The target is a DUF47 family protein from Mesorhizobium.

Target sequence: MTKKDSSAARTRAISAAVRRFPQFELAIYRLMDRSESFRDMCEELADAEFALSKVDEIRLELREPRRVEWEELVDRLVDEVGAVLNTDAVRKSATTPWPPR

Starting nanobody, numbered sequentially along the chain: QVQLVESGGALVQPGGSLRLSCAASGFTFSSNSMRWYRQAPGKEREWVAGISKRGGTTSYEDSVEGRFTISRDDARNTVYLQMNSLKPEDTAVYYCTKFSYDEETELGQMYWGQGTQVTVSS

Co-folded model of the target and the binder:
Amino acid sequence: MTKKDSSAARTRAISAAVRRFPQFELAIYRLMDRSESFRDMCEELADAEFALSKVDEIRLELREPRRVEWEELVDRLVDEVGAVLNTDAVRKSATTPWPPR
Amino acid sequence: QVQLVESGGALVQPGGSLRLSCAASGFTFSSNSMRWYRQAPGKEREWVAGISKRGGTTSYEDSVEGRFTISRDDARNTVYLQMNSLKPEDTAVYYCTKFSYDEETELGQMYWGQGTQVTVSS
Repeated sequence: MTKKDSSAARTRAISAAVRRFPQFELAIYRLMDRSESFRDMCEELADAEFALSKVDEIRLELREPRRVEWEELVDRLVDEVGAVLNTDAVRKSATTPWPPR
Repeated sequence: QVQLVESGGALVQPGGSLRLSCAASGFTFSSNSMRWYRQAPGKEREWVAGISKRGGTTSYEDSVEGRFTISRDDARNTVYLQMNSLKPEDTAVYYCTKFSYDEETELGQMYWGQGTQVTVSS
């Protein structure tokens, strides 16, 4: 079993989600343990953020178009993760507005 | 190689229902999350709904929650968007999308279908 260390991937996924939703840290840990789909979603967010962090290492002419595309993707993944967290909270009293950006 | 082909767009009356399909090929469908976006005339594309790998989690933009349902059939490599209680403001071209990340090159990319037109008007 060679691929990426699954512990490292899990750590990056948790960090990506907690950075965006620190008020949901407990729920994030719980969902990482019991929901494969939530784990997958947070891994995708981490992958998109990691790709964005490497954008300055690609060919110069592609940097700005890819930065724009990947920033937009990160925003949408944040929205998707946030929607799951709000649903998990059964949301009425826990509808916490996310800051724009 | 990746192909996403949307279908099912039509003209419907307000209050009506419509189901969109997106046929996917060229990748391992069950290992990928899928999303629907839409673009109304003169507006920017906006996210509508997402569904996780294997279908365990769904999410929706606030204005469609409760009216739209995203689902997937991994045996048919197809993602669906069931749209109920349609309103004129739902008029748009609807696209399905996927994100790919290549761990070797560390590059991400979004793939888009060509879209299917939904028109809600009396």

All structures and effects of sequence changes described here are computational predictions, not measurements.

The first candidate carries G55S in the binder's CDR2, and predicted binding is unchanged. Gly55 has no consistent contact with the target, and the serine only grazes target Ser37. The added hydroxyl appears to contribute little, so the starting design remains the best design so far.

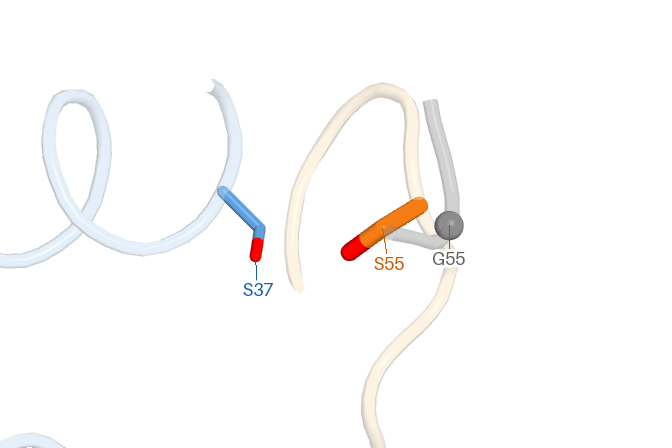
G55S beside target Ser37, with the old side chain in gray, the new one in orange and the target in blue. Here and below, any dashes link polar atoms that lie close in one sampled model; the text goes by what most predictions agree on, which may be fewer bonds.

Pairing S52E in CDR2 with E103M in CDR3 also leaves predicted binding unchanged. Binder Ser52 only brushes target Ser37, whereas the longer glutamate rests against target Met41 but brings its negative charge close to target Glu80. Repulsion may offset the added packing. Binder Met103 makes a faint contact with target Arg12, where the original glutamate had no regular partner. Neither replacement is kept.

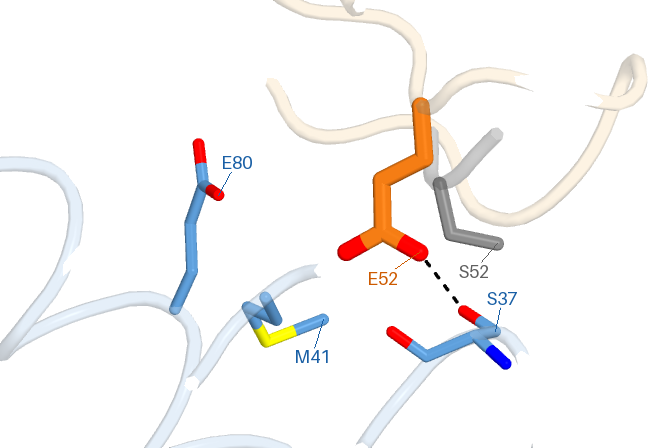
S52E with target Ser37, Met41 and Glu80.

With T58Y in CDR2, predicted binding stays about the same. Neither threonine nor tyrosine makes lasting contact with the target from this position. An aromatic ring can bury considerable surface, but here it seems to have none to cover, and Thr58 stays.

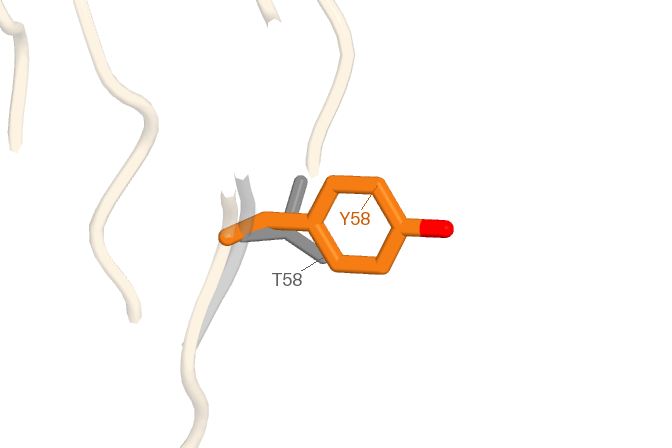
T58Y, with the old binder laid onto the new pose and no target residue close enough to draw.

The next candidate, R54A in CDR2, shows no change in predicted binding. Binder Arg54 lies against target Glu36 and forms salt bridges with Glu36 and Asp40, all of which alanine gives up. Salt bridges open to water often yield little net energy, which may explain why these are dispensable. Arg54 is retained, since removing it brings no gain.

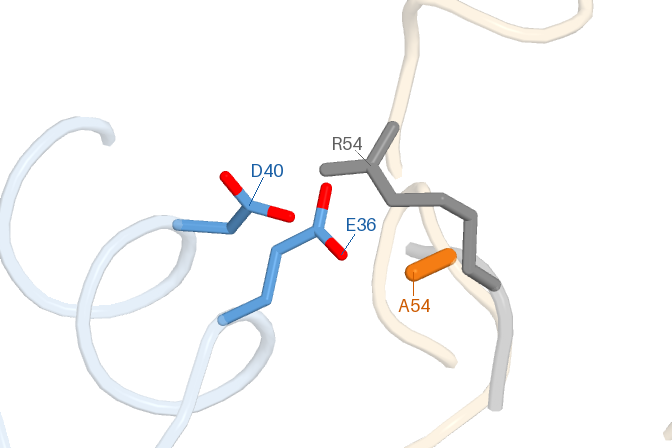
R54A with target Glu36 and Asp40.

Predicted binding is unchanged by F99H in CDR3. The phenylalanine sits against target Asp47, Ala48 and Leu73. Histidine keeps the Leu73 contact, meets target Trp70 and Glu44, and hydrogen bonds to the latter. This looks like an even trade between a hydrophobic ring and a smaller, polar one, and Phe99 stays.

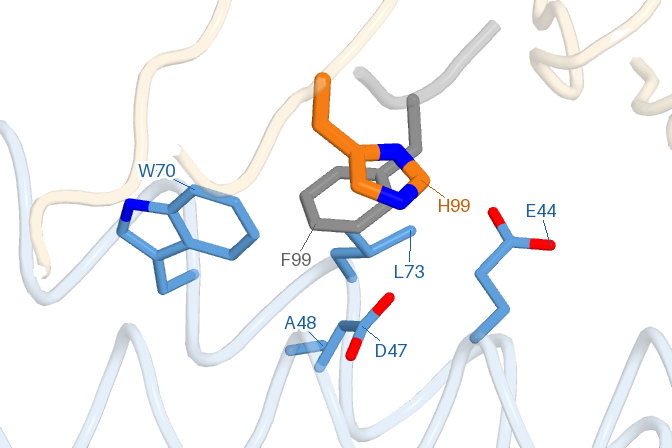
F99H among target Glu44, Asp47, Ala48, Trp70 and Leu73.

At the same position, F99R reduces predicted binding. The candidate cannot be placed reliably on the target, so there are no new contacts to explain the result. Since phenylalanine and histidine are both accepted, a reasonable inference is that the site near target Ala48 and Leu73 suits a compact ring better than a long, charged chain. The replacement is dropped.

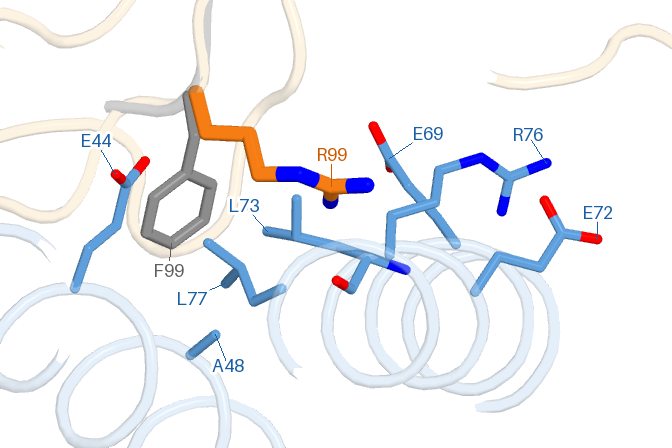
F99R laid onto the earlier design's pose, with nearby target residues including Glu44, Ala48, Leu73 and Arg76.

Combining S52Y in CDR2 with M110H in CDR3 improves predicted binding greatly. Where binder Ser52 hardly reached target Ser37, tyrosine lies against target Asp40, Met41, Leu77 and Glu80 and hydrogen bonds to Glu80. Its chemistry suits this mixed surface, offering a ring for the hydrophobic residues and a hydroxyl for the carboxylate.

Binder position 110, meanwhile, exchanges packing against target Leu73 for light contact with Glu69 and Trp70, and binder Glu106 moves from target Phe50 to Lys54. The contacts suggest that Tyr52 matters more, but this candidate does not separate the replacements. Both are carried forward in the best design so far.

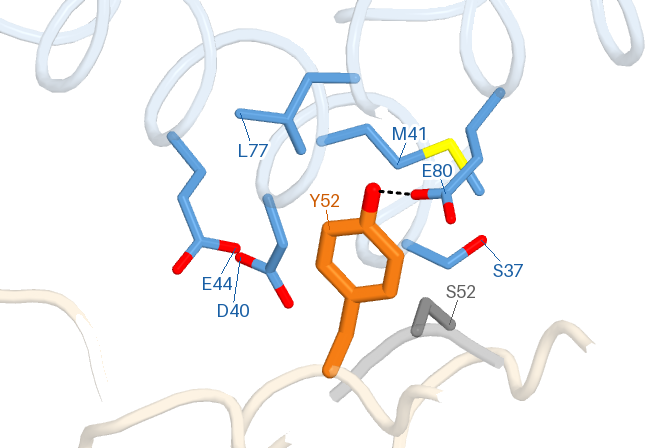
S52Y with target Ser37, Asp40, Met41, Glu44, Leu77 and Glu80.

Adding Y101F in CDR3 improves predicted binding. Binder Tyr101 contacted target Asp47 and Phe50, while phenylalanine settles against Glu44, Asp47, Ala48 and Trp70. Without a hydroxyl that needs water or a hydrogen bond partner, the ring may fit more easily between the target's helices. Although binder Glu106 loses its contact with target Lys54, this candidate becomes the best design so far.

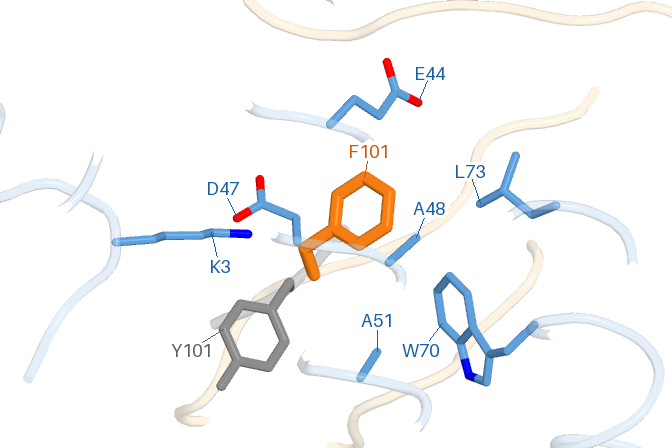
Y101F among target residues including Glu44, Asp47, Ala48 and Trp70.

G55S returns on this new background, and predicted binding is unchanged. Unlike glycine, the serine now rests against target Glu36 and Ser37 and hydrogen bonds to Asp40, including through the backbone. Binder Tyr52 gains contact with target Asp40 and Glu44, and binder Arg54 with Asp40. These additions do not explain the flat outcome, a reminder that a busier interface need not be a better one. Gly55 stays.

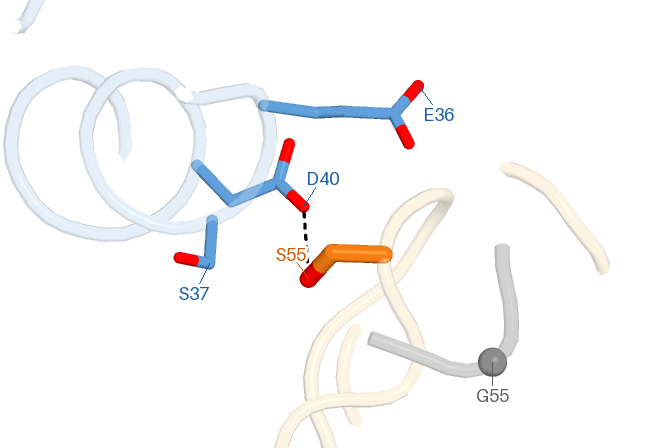
G55S with target Glu36, Ser37 and Asp40, the old binder laid onto the new pose.

Y52E sharply reduces predicted binding. The glutamate still reaches target Met41, but loses the tyrosine's packing against Leu77 and Glu80 and its hydrogen bond to Glu80. It also puts a negative charge near target Glu44 and Glu80. A new contact between binder Thr57 and target Met41 does not compensate. This lone replacement supports the importance of Tyr52, which is kept, and fits the earlier candidate in which glutamate offered no evident advantage over serine.

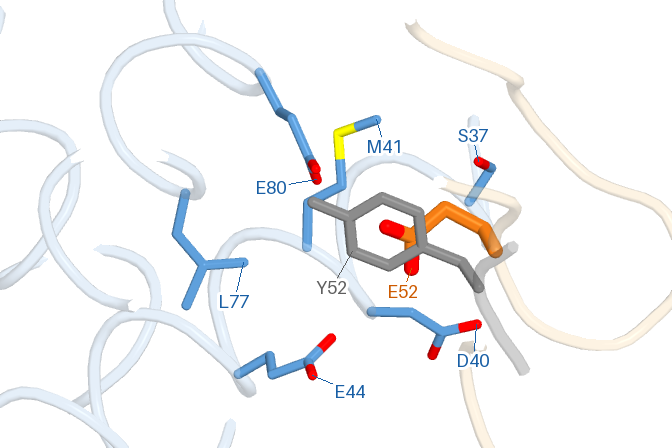
Y52E with target residues including Met41, Glu44, Leu77 and Glu80.

The CDR3 replacements S100T and E103R together leave predicted binding where it was. Binder position 100 loses a slight contact with target Trp70. At position 103, glutamate only skimmed target Met1, whereas arginine lies against Arg12 and Phe50, hydrogen bonds to the backbone of Ala46 and forms a salt bridge with Asp47. Like charges may cancel these gains, as binder Arg103 is near target Arg12 and binder Glu106 now approaches target Glu57. The pair is not kept.

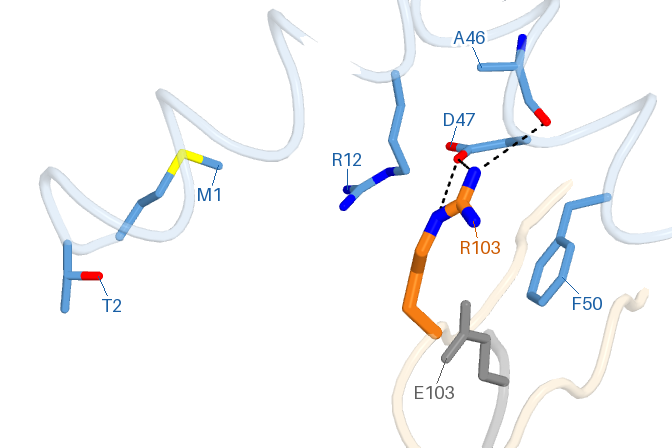
E103R with target residues including Met1, Arg12, Ala46, Asp47 and Phe50.

For K53R in CDR2 with H110K in CDR3, predicted binding is again unchanged. Arginine preserves binder Lys53's contact with target Asp40 and salt bridge to Glu43, and adds a bridge to Asp40. Binder Lys110 leans on target Glu69 much as histidine did. Both new residues seem largely to repeat the work of the old ones, and neither is adopted.

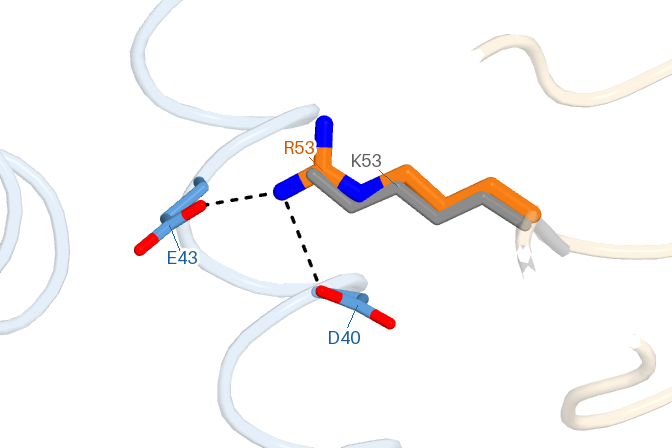
K53R with target Asp40 and Glu43.

A candidate with R54Y in CDR2 and G108K in CDR3 has greatly reduced predicted binding and is discarded. No dependable arrangement of the complex emerges, so only the old contacts offer clues. Binder Arg54 bridged to target Glu36 and Asp40, while Gly108 lay just within reach of target Ala51, Arg66 and Trp70. Losing those bridges was tolerated in R54A, so added bulk at either position, or lysine's charge near target Arg66, is a more plausible cause.

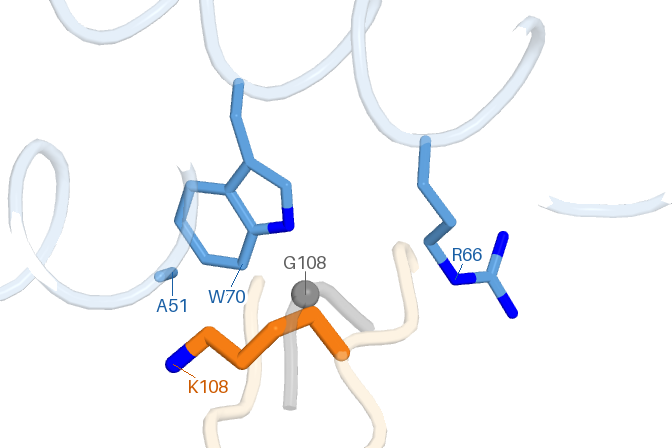
G108K with target Ala51, Arg66 and Trp70.

Predicted binding is also much reduced by Y52K in CDR2 with Q109Y in CDR3. Binder Lys52 touches target Met41 and forms salt bridges with Glu44 and Glu80, but lacks the tyrosine's contact with Leu77. Binder Tyr109 keeps glutamine's faint contact with target Trp70 and loses that with Arg66, while binder Glu106 regains target Lys54. The replacements cannot be judged separately, but complementary charge seems a poor substitute for the ring at position 52. Both are set aside.

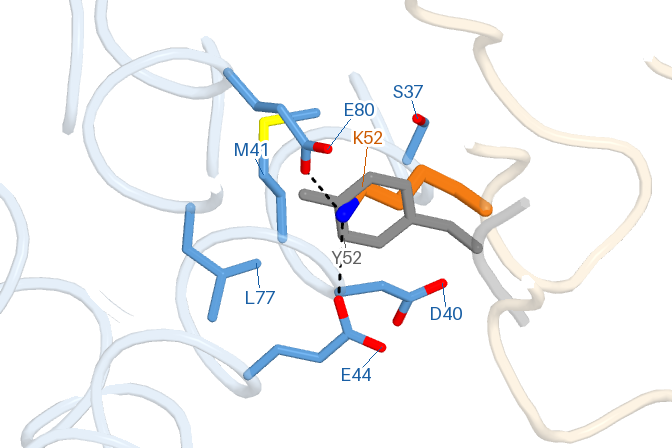
Y52K with target residues including Met41, Glu44, Leu77 and Glu80.

With Q109E and H110M, neighbors in CDR3, predicted binding is improved. Binder Glu109 turns glutamine's glancing contact with target Arg66 into a salt bridge. Position 110 returns to its original methionine, leaving target Glu69 to lie against Arg66 and hydrogen bond to it through the backbone. Binder framework residue Trp112 now meets target Glu69, and binder Thr57 meets target Met41. Engaging Arg66 through both charge and packing plausibly explains the gain, though neither replacement can be credited alone. Both enter the best design so far.

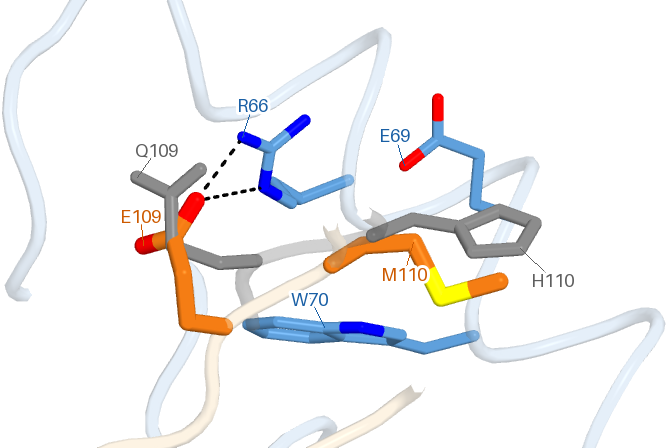
H110M and Q109E with target Arg66, Glu69 and Trp70.

Y52W in CDR2 together with E106D in CDR3 strongly reduces predicted binding. Tryptophan keeps the tyrosine's contacts, including the hydrogen bond to target Glu80, and adds Glu44. The shorter binder Asp106 still touches target Phe50 but loses its packing and salt bridge with Lys54. Elsewhere, hydrogen bonds from binder Tyr37 to target Glu72 and from binder Trp112 to target Glu69 disappear, as does binder Phe99's contact with target Trp70. The larger ring, the shorter acid or both may unsettle the wider interface, and neither is kept.

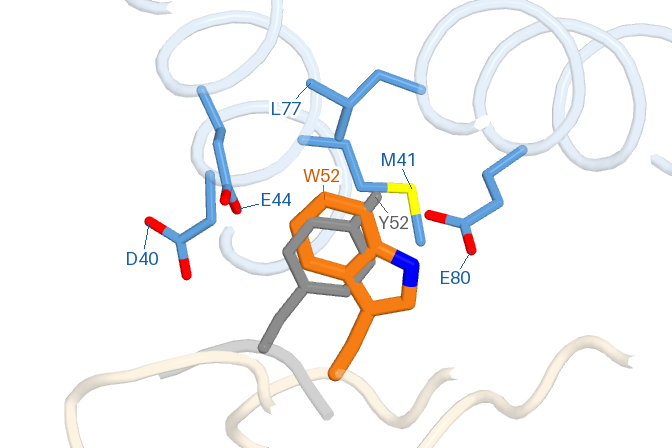
Y52W with target Asp40, Met41, Glu44, Leu77 and Glu80.

When S33R in CDR1 accompanies G108I in CDR3, predicted binding is greatly reduced. Binder Ser33 hydrogen bonded to target Glu44, whereas arginine forms salt bridges with Glu44 and Glu80 and touches Met41. Where binder Gly108 only grazed the target, isoleucine presses against Ala48, Ala51 and Trp70, with a backbone hydrogen bond to Trp70.

However, the whole binder shifts. Its Tyr52 and Thr57 pick up target Ser37 and its Leu107 reaches target Ile58, but Tyr52 loses target Leu77 and the hydrogen bond to Glu80. The larger side chains appear to win local contacts at the expense of the overall fit, and the candidate is dropped.

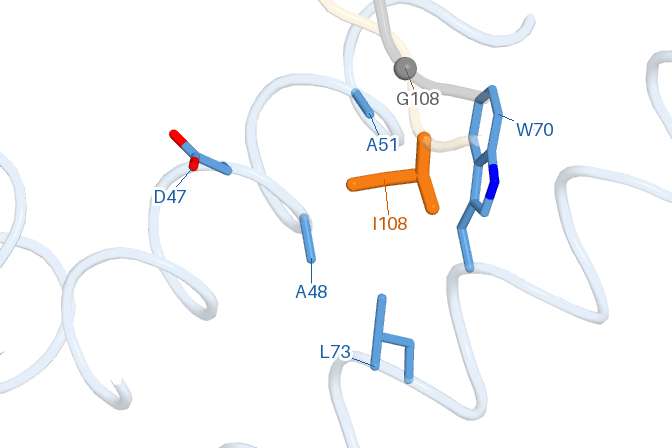
G108I with target Asp47, Ala48, Ala51, Trp70 and Leu73.

S59M in CDR2 brings a large reduction in predicted binding. Binder Ser59 sits against target Glu80 and hydrogen bonds to it. Methionine keeps the contact without the bond and reaches target Met41, while binder Thr57 leaves Met41 to hydrogen bond with target Ser37. A new salt bridge from binder Arg54 to target Glu43 does not make up the difference. The Glu80 carboxylate probably favors a small hydrogen bond donor here, so serine stays.

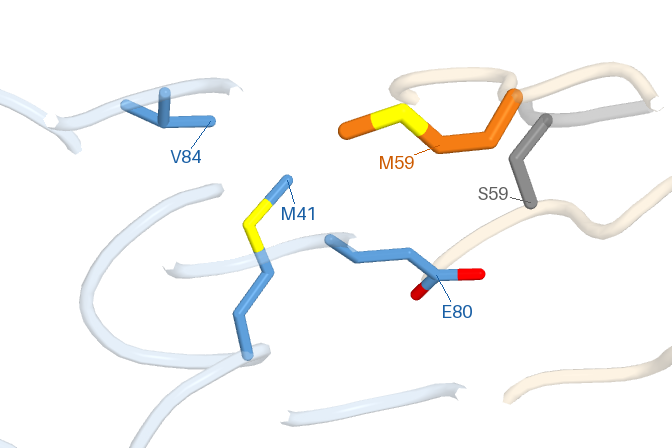
S59M with target Met41, Glu80 and Val84.

Combining S59R in CDR2 with G108V in CDR3 likewise leaves predicted binding much reduced. Despite its positive charge, arginine only rests against target Glu80, with no salt bridge to replace the serine's hydrogen bond. Valine makes firmer contact than glycine with target Ala51 and Trp70. Binder Tyr52 and Thr57 gain contacts, but binder Tyr37 loses its hydrogen bond to target Glu72, and the salt bridges from binder Arg54 to target Glu36 and binder Glu106 to target Lys54 break. Extra bulk at either position could be responsible, and neither replacement is kept.

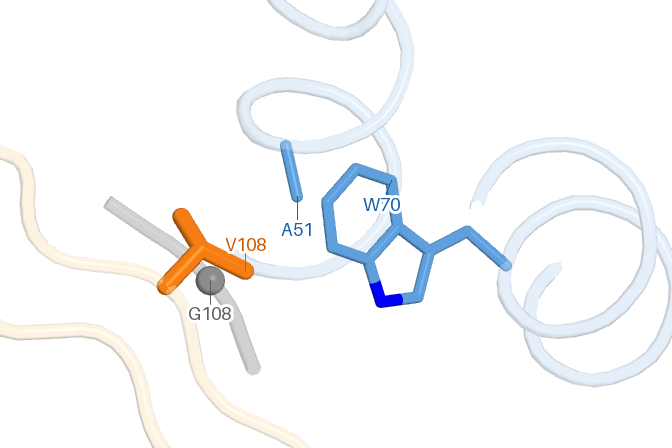
G108V with target Ala51 and Trp70.

The best design overall carries S52Y, Y101F and Q109E, with position 110 back at methionine. Its predicted binding is greatly improved over the start, and its interface is modelled with confidence.

Final sequence: QVQLVESGGALVQPGGSLRLSCAASGFTFSSNSMRWYRQAPGKEREWVAGIYKRGGTTSYEDSVEGRFTISRDDARNTVYLQMNSLKPEDTAVYYCTKFSFDEETELGEMYWGQGTQVTVSS

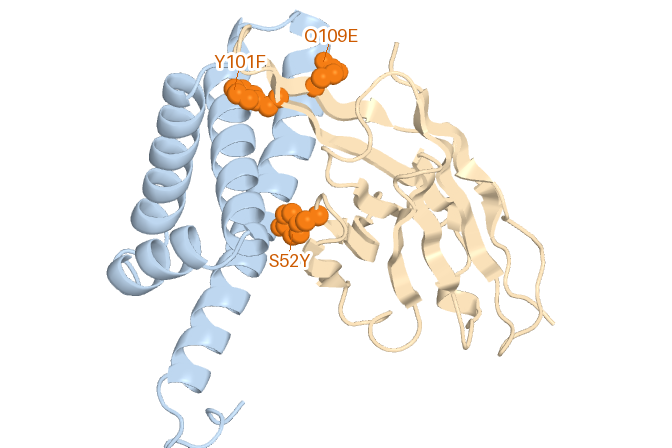
The final complex, with the target in pale blue, the binder in pale orange and side chains that differ from the start as orange spheres.

Against this target, the predictions favor well-fitted aromatic rings surrounded by polar partners. In the binder's CDR2, that means tyrosine at 52, covering target Met41 and Leu77 and hydrogen bonding to Glu80, with a small serine at 59 bonding to the same carboxylate. In CDR3, it means rings at 99 and 101, which together cover target Asp47, Ala48, Phe50, Ala51, Trp70 and Leu73 in the final model. Histidine is tolerated at 99, and phenylalanine is preferred to tyrosine at 101.

Around these rings, the favored design matches charge locally. Binder Glu106 pairs with target Lys54, and binder Glu109 and Met110 engage target Arg66. Binder Lys53 and Arg54 face the acidic stretch of target Glu36, Asp40 and Glu43, although Arg54 is dispensable in the starting design. Binder Ser33 and Arg35 hold target Glu44, while framework Tyr37, Trp47 and Trp112 meet the target helix bearing Glu69, Glu72 and Arg76, but their individual contributions are untested.

The predictions argue against a charged residue in place of Tyr52, arginine at 99 and long side chains at 59. They also favor keeping Gly108 and avoiding tryptophan at 52 or aspartate at 106, though that evidence comes only from paired replacements. Extra contacts and salt bridges are not enough in themselves to improve predicted binding, especially when they disturb the fit of the residues already in place.